Nanobody variants against a Pseudomonas DUF7693 domain-containing protein

Target, the DUF7693 domain-containing protein from Pseudomonas: MSEQMPLSAREVYQVLKDVAQGVRQLVVLSVCKTDLLTIRAEIDGWQLTLRNEEGSPLCCEYCMAPDGREGSLQHWHRCGTDPAAFLSGWEHSQLERALKNL

Starting nanobody, numbered sequentially along the chain: EVQLVESGGGVVQPGGSLRLSCAASGFTISDAALYWYRQAAGIERELIASINRGGSTKYVDSVKGRFTISRDNSENTMYLQMNSLRAEDTGLYYCAALLKLPTGFPIKKMYWGQGTLVTVSS

In silico complex, binder last:
Amino acid sequence: MSEQMPLSAREVYQVLKDVAQGVRQLVVLSVCKTDLLTIRAEIDGWQLTLRNEEGSPLCCEYCMAPDGREGSLQHWHRCGTDPAAFLSGWEHSQLERALKNL
Amino acid sequence: EVQLVESGGGVVQPGGSLRLSCAASGFTISDAALYWYRQAAGIERELIASINRGGSTKYVDSVKGRFTISRDNSENTMYLQMNSLRAEDTGLYYCAALLKLPTGFPIKKMYWGQGTLVTVSS
């Protein structure tokens, strides 16, 4: 069993950027609307939990890469970053618009 | 409005058979990739069978040879034939359909039924 490095925020950012730019397909698996808009999604085998709450920036709360490496927003904050922070304003807008009417 | 309604769940003894149905409305099932998932208590939903738009099927190892997914486009209904049932097959069975959203963005959404309970007990 290989020792797994934690999934970096930059790796997750690249996947989100590709979706925002239309080069990767996003599959929405479920939407929870009880408190915050929580979206479980898959992008080419990457499993993500996203929060897309009106009035707040889109964030990626959790991600598992196809190779099984995991990352969470709590972990990424301890490393001084989060995946969504790397996205441009335009990329944020594209993703938020695509996910708004779920 | 997209809707999926499962039926056919029940209580069976080990070795028995059930046929689950998933009636779809609001879309044509031949336009979607279709799936059966199951959820045992305390466990995440697991994919067990799929049928793509072209009719090609896939199964997880635990159900291969025992379960058969199929669809009837004229009835807009998908089925899961479950044979040689085991206690570990007990759970909620969900049908699901993957559809492209009508946007210019490359996004699909999985639609879920409410589930039908299958209990395998002696």
């Amino acid at each position: 069993m290989s020792e797994q490095m934690p999934l970096s925020a930059r790796e997750v950012y690249q996947v989100l950027k590709d979706v925002a730019q239309g080069v990767r397909q996003l599959v929405v698996l479920s939407v929870c609307k009880t408190d915050l808009l929580t979206i479980r999604a898959e992008i080419d085998g990457w499993q993500l939990t996203l929060r897309n709450e009106e009035g707040s920036p889109l964030c990626c709360e959790y991600c598992m890469a196809p190779d099984g490496r995991e990352g969470s927003l709590q972990h990424w904050h301890r490393c001084g970053t989060d995946p969504a922070a790397f996205l441009s304003g335009w990329e944020h807008s594209q993703l938020e618009r695509a996910l708004k009417n779920l | 409005e997209v809707q999926l309604v499962e039926s056919g769940g029940g209580v069976v003894q080990p070795g028995g058979s059930l046929r689950l149905s998933c009636a779809a409305s609001g879309f044509t099932i031949s336009d979607a990739a279709l799936y059966w998932y199951r959820q045992a208590a305390g466990i995440e939903r697991e994919l067990i069978a799929s049928i793509n738009r072209g009719g090609s099927t896939k199964y997880v190892d635990s159900v291969k040879g025992r379960f058969t997914i199929s669809r009837d486009n004229s009835e807009n209904t998908m089925y899961l034939q479950m044979n040689s049932l085991r206690a570990e097959d007990t759970g909620l069975y969900y049908c699901a359909a993957l559809l492209k959203l009508p946007t210019g963005f490359p996004i699909k959404k999985m639609y879920w039924g409410q589930g039908t309970l299958v209990t395998v007990s002696s």

All structures and changes in binding described here are computational predictions, not experimental observations.

P106V+I107G, in the nanobody's CDR3, scores far below the starting design. Originally, P106 rests against target G22 and shares a backbone hydrogen bond with target L26, while I107 lies against target L26, V28 and A98. The mutant has no reliable pose. Removing the hydrophobic isoleucine side chain may contribute, but its effect cannot be separated from that of losing the rigid proline.

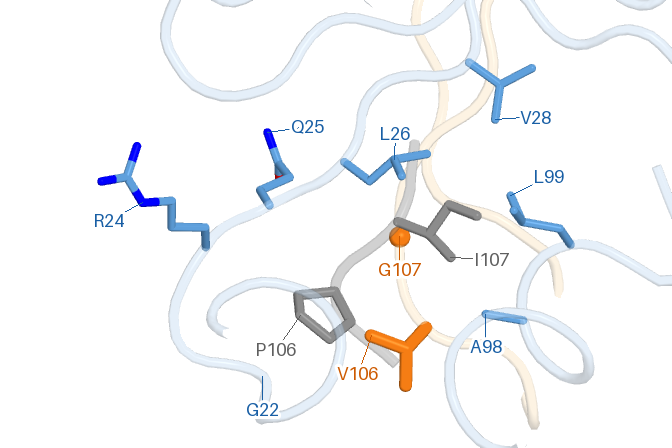
P106V+I107G laid onto the earlier pose near target G22, L26, V28 and A98, with old side chains gray, new ones orange and target residues blue. Throughout, dashed lines are the polar contacts of just the one model drawn; a bond that most other predictions lack is treated as absent in the text.

L98I+L101M+F105W is expected to be a much weaker binder than the start, which remains the current lead. Binder L98 and L101 only graze target V27 and L102, respectively, whereas F105 sits on target helix residues V19, A20 and A98. Tryptophan may be too bulky for that patch, though the mutant's placement is too uncertain to tell.

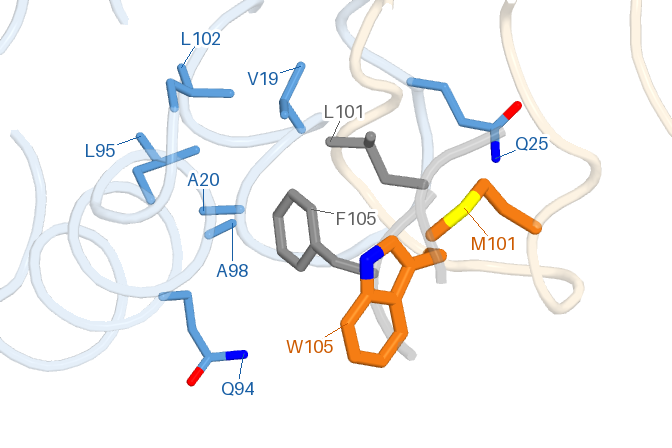
F105W and L101M near target V19, A20, A98 and L102.

P106N+K109R scores above the start and becomes the current lead. N106 keeps the backbone bond to target L26 and adds hydrogen bonds to the backbone of target V19 and R24, which proline's side chain cannot make. R109 lies against target V28 as the lysine did. The new bonds plausibly help, even though binder F105 loses its contacts with target V19, A20 and A98.

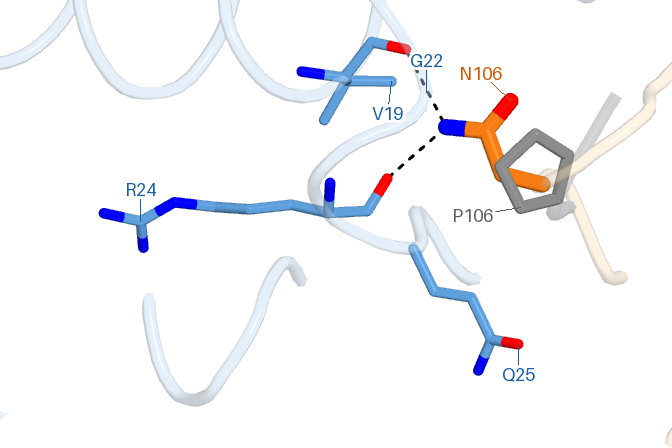
P106N with target V19, G22, R24 and Q25.

With T103S+G104Y+F105P, predicted affinity rises, making this the current lead. Where G104 only brushed target A98, Y104 sets a ring against target R97 and A98. S103 loses threonine's faint contacts, and P105 lightly touches target Q25 in place of an already disengaged phenylalanine. Elsewhere, binder R109 gains target L102, while binder I107 leaves target A98. Covering more of the helix is a likely benefit, although no mutation is tested alone.

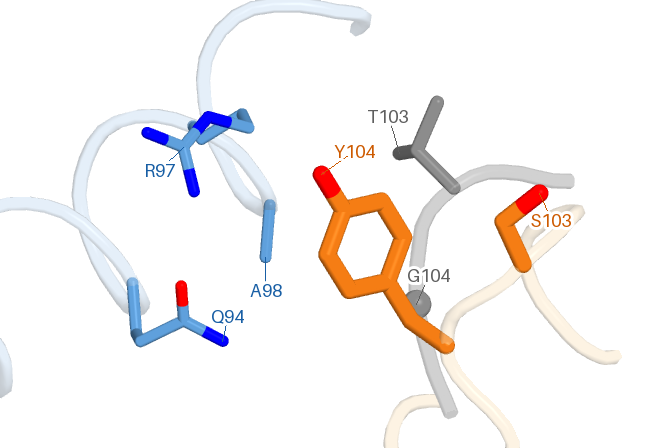
G104Y and T103S beside target Q94, R97 and A98.

Y104G+N106G+K108G is predicted to be highly deleterious. It removes the ring on target R97 and A98 and the amide that bonds to target V19 and R24, and no dependable pose results. Glycine could in principle keep K108's backbone bonds to target L26 and V28, but three added glycines probably leave the loop too flexible.

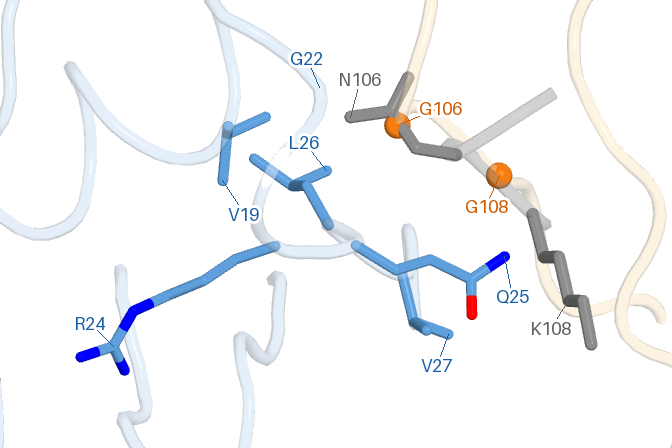
N106G and K108G near target V19, R24, Q25 and L26.

Y104L+N106S+K108R scores far below the current lead. L104 keeps target A98 but loses R97, and the shorter S106 still bonds to target V19 and L26 but no longer to R24. R108 preserves the backbone pairing with target L26 and V28. New packing appears, from binder L98 to target V27 and from binder I107 to target V19 and L99, but apparently does not make up for the losses.

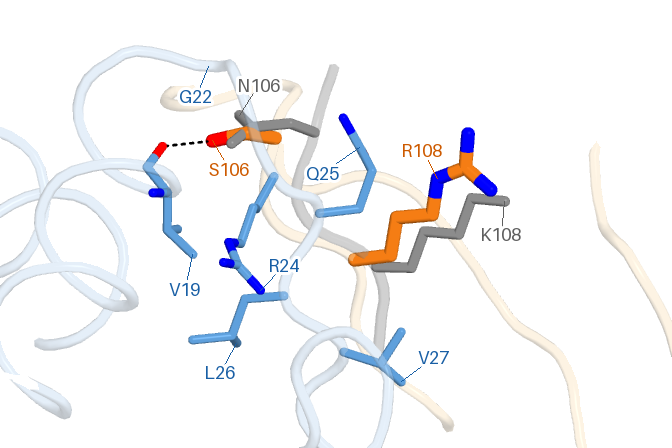
N106S and K108R with target V19, R24, L26 and V27.

For Y104E+P105H+N106Y, predicted affinity falls steeply. A carboxylate replaces the ring on target R97 and A98, the loop loses proline's constraint, and a large aromatic replaces the amide beside target G22 and Q25. Any of these could upset the fit, and the mutant cannot be placed with confidence.

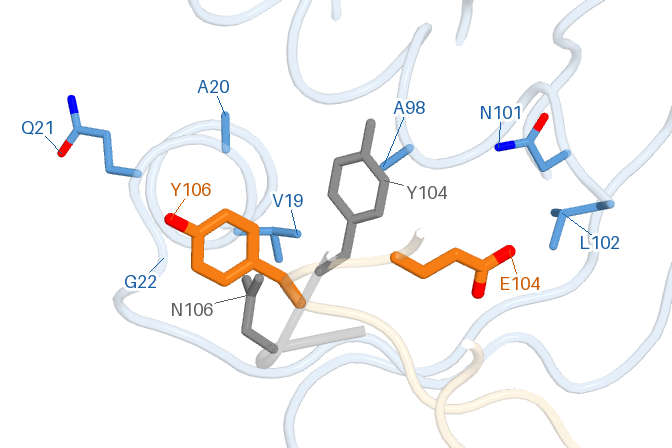
N106Y and Y104E laid onto the earlier pose near target V19, G22 and A98.

Y104F+I107V+R109M is expected to be a weaker binder than the current lead. F104 retains the packing on target R97 and A98, and V107 that on target L26. M109 keeps target V28 but loses the arginine's contact with target L102. That loss, the missing charge or the smaller side chain at 107 could each account for the decline.

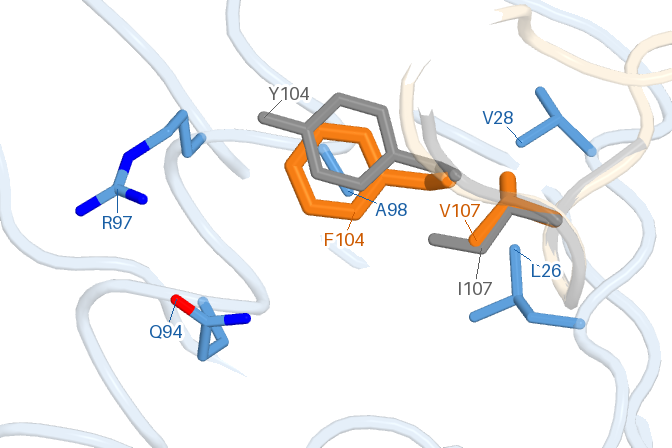
Y104F and I107V with target L26, V28, R97 and A98.

Y104F+N106I+K108G is predicted to be severely damaging, and yields no trustworthy pose. Since F104 kept its contacts in the preceding mutant, suspicion falls on the other two mutations. Isoleucine cannot make asparagine's side-chain hydrogen bonds to target V19 and R24, and glycine may loosen the stretch paired with target L26 and V28.

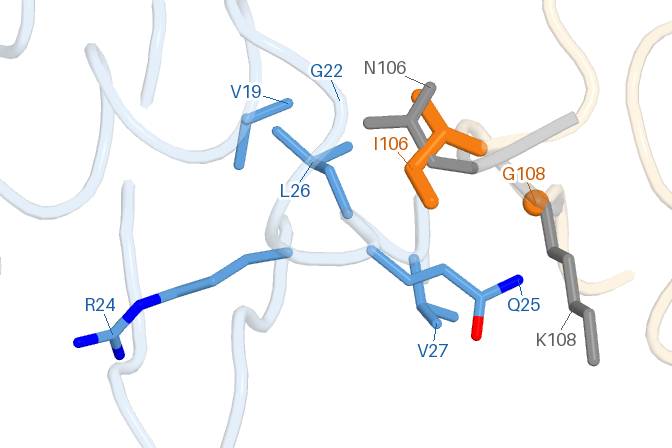
N106I and K108G near target V19, G22, R24 and L26.

Y104G+N106L+K108L scores far below the current lead. The ring against target R97 and A98 is gone, and leucine at 106 is close to asparagine in size but lacks its hydrogen-bonding amide. With the binding mode unresolved, it is unclear whether L108 keeps the lysine's backbone bonds.

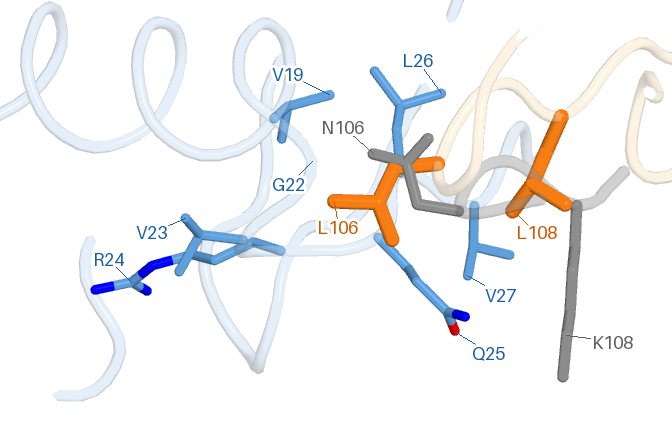
N106L and K108L beside target V19, G22, Q25 and L26.

N106D+K108A is predicted to be strongly deleterious. Aspartate has nearly the shape of asparagine but cannot donate side-chain hydrogen bonds, and its charge would probably sit poorly against the backbone carbonyls of target V19 and R24. The lysine is shortened at the same time and no clear pose emerges, so the cause remains uncertain.

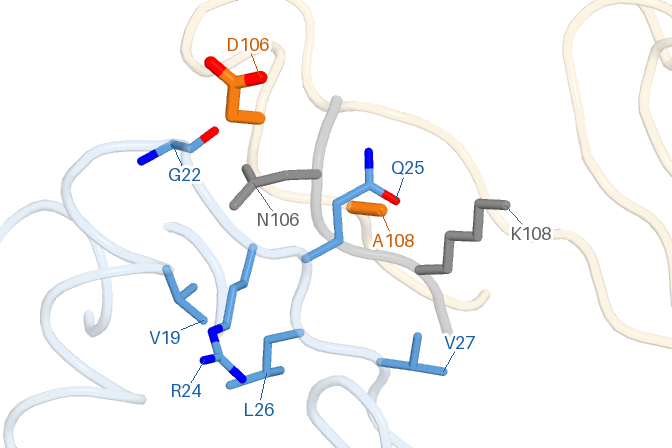
N106D and K108A with target V19, R24, Q25 and V27.

With P105Y+N106Q+K108V, predicted affinity falls sharply. Glutamine keeps the amide, but its extra carbon may misalign it with target V19 and R24. Tyrosine replaces the constraining proline near target Q25, and valine puts a branched side chain on the stretch paired with target L26 and V28. The modelled complex is too uncertain to distinguish these effects.

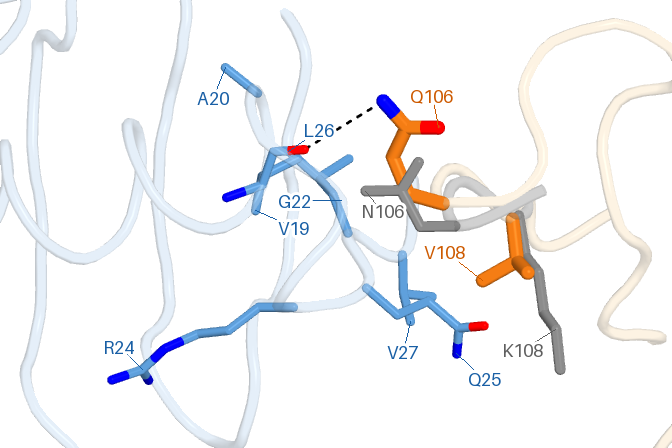
N106Q and K108V near target V19, R24, Q25 and L26.

S103R+Y104F+N106P is predicted to be advantageous and becomes the current lead. Where S103 made no lasting contact, R103 lies against target A98 and hydrogen-bonds to the backbone of target A98 and K100. Arginine plausibly suits this spot because the end of a helix exposes carbonyl groups. F104 shifts onto target G22, with its backbone bonding to target R97, and binder P105 settles onto target V19, A20 and Q94.

In exchange, P106 gives up the asparagine's hydrogen bonds and only skims target G22, Q25 and L26, and binder L101 eases off target L102. Asparagine at 106 is therefore dispensable in this setting, perhaps because proline supports a loop shape that lets its neighbors engage.

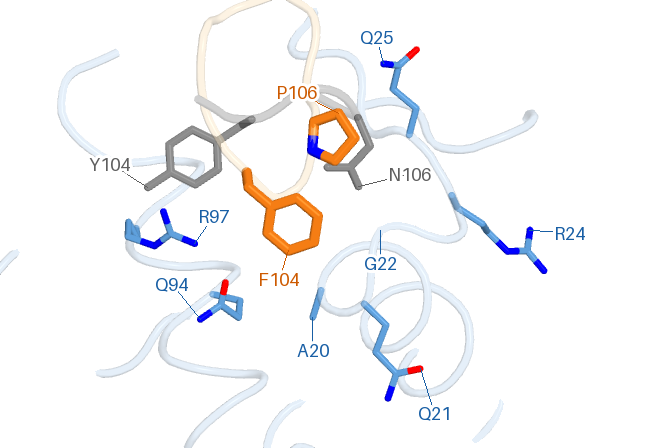
Y104F and N106P with target A20, G22, Q25 and R97.

L101F+R103T+P105Q is expected to be a far weaker binder than the current lead. Threonine is probably too short to reproduce arginine's bonds to target A98 and K100, and glutamine puts a flexible polar group where proline meets target V19, A20, Q94 and A98. L101 had only a glancing contact with target L102, and without a credible pose the phenylalanine's effect is unknown.

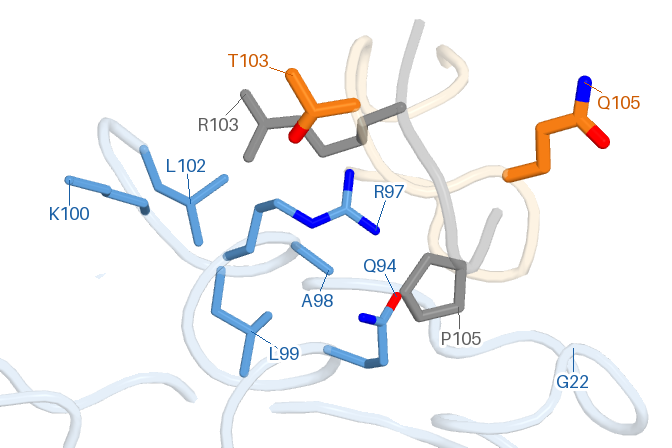
P105Q and R103T laid onto the earlier pose near target Q94, A98 and K100.

L98Y+K108Y scores far below the current lead. Binder L98 just reaches target V27, while K108 lies along target Q25 and V27 and pairs with the backbone of target L26 and V28. Two tyrosines might crowd this strand, although the mutant has no settled pose to confirm it.

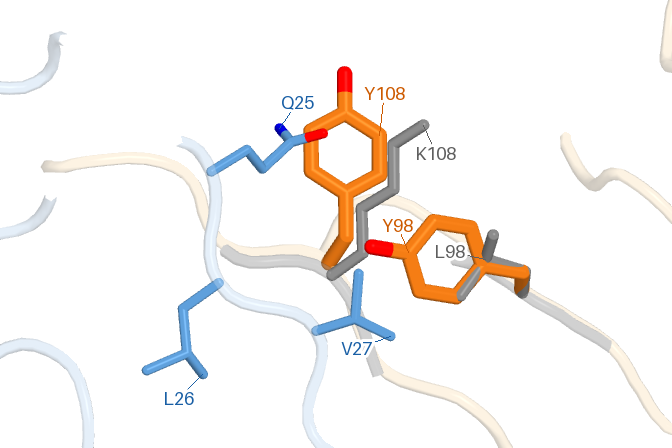
L98Y+K108Y laid onto the earlier pose beside target Q25, L26 and V27.

R103E+F104Y+M110V is predicted to be very damaging. E103 loses arginine's hydrogen bonds and only brushes target R97, A98 and N101, consistent with a negative charge being ill suited to this helix end. Y104 keeps its backbone bond to target R97 but loses the packing on target G22. V110 preserves the backbone bond to target V28 and adds contact with target L29, so it seems the least likely cause.

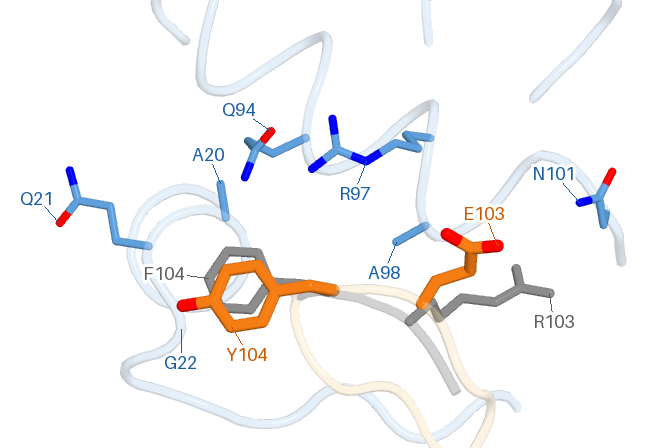
F104Y and R103E with target G22, R97, A98 and N101.

The best design overall is the lead produced by S103R+Y104F+N106P. It differs from the start by T103R+G104F+F105P+K109R and is expected to be a much stronger binder, with moderate confidence in its modelled interface.

Final nanobody: EVQLVESGGGVVQPGGSLRLSCAASGFTISDAALYWYRQAAGIERELIASINRGGSTKYVDSVKGRFTISRDNSENTMYLQMNSLRAEDTGLYYCAALLKLPRFPPIKRMYWGQGTLVTVSS

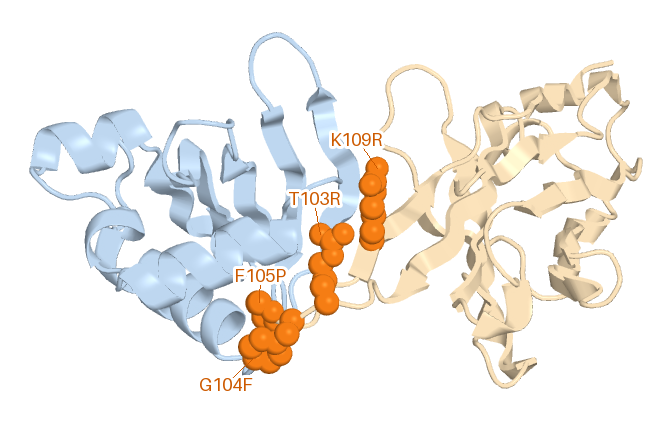
The whole final complex, with the target pale blue, the binder pale orange and side chains that differ from the start as orange spheres.

The predictions favor a CDR3 that pairs with the edge of a target strand and also covers the neighboring helices. The backbones of binder K108 and M110 bond to target L26 and V28, and framework W112 bonds to the backbone of target L29. Along this stretch, the preferred side chains are a hydrophobic isoleucine at 107 against target L26, a long lysine at 108 over target Q25 and V27, and an arginine at 109 reaching target V28 and L102. Toward the helices, they are an arginine at 103 donating hydrogen bonds to target A98 and K100, a phenylalanine at 104 on target G22, and a compact proline at 105 on the patch around target V19 and A20. Position 106 can be asparagine or proline, depending on its neighbors.

The predictions disfavor glycine at 106 to 108, acidic residues at 103, 104 or 106, replacement of P105 or K108, and added bulk near target V27. Each of these comes from mutants with several mutations, so they are cautions about combinations more than rules for single positions.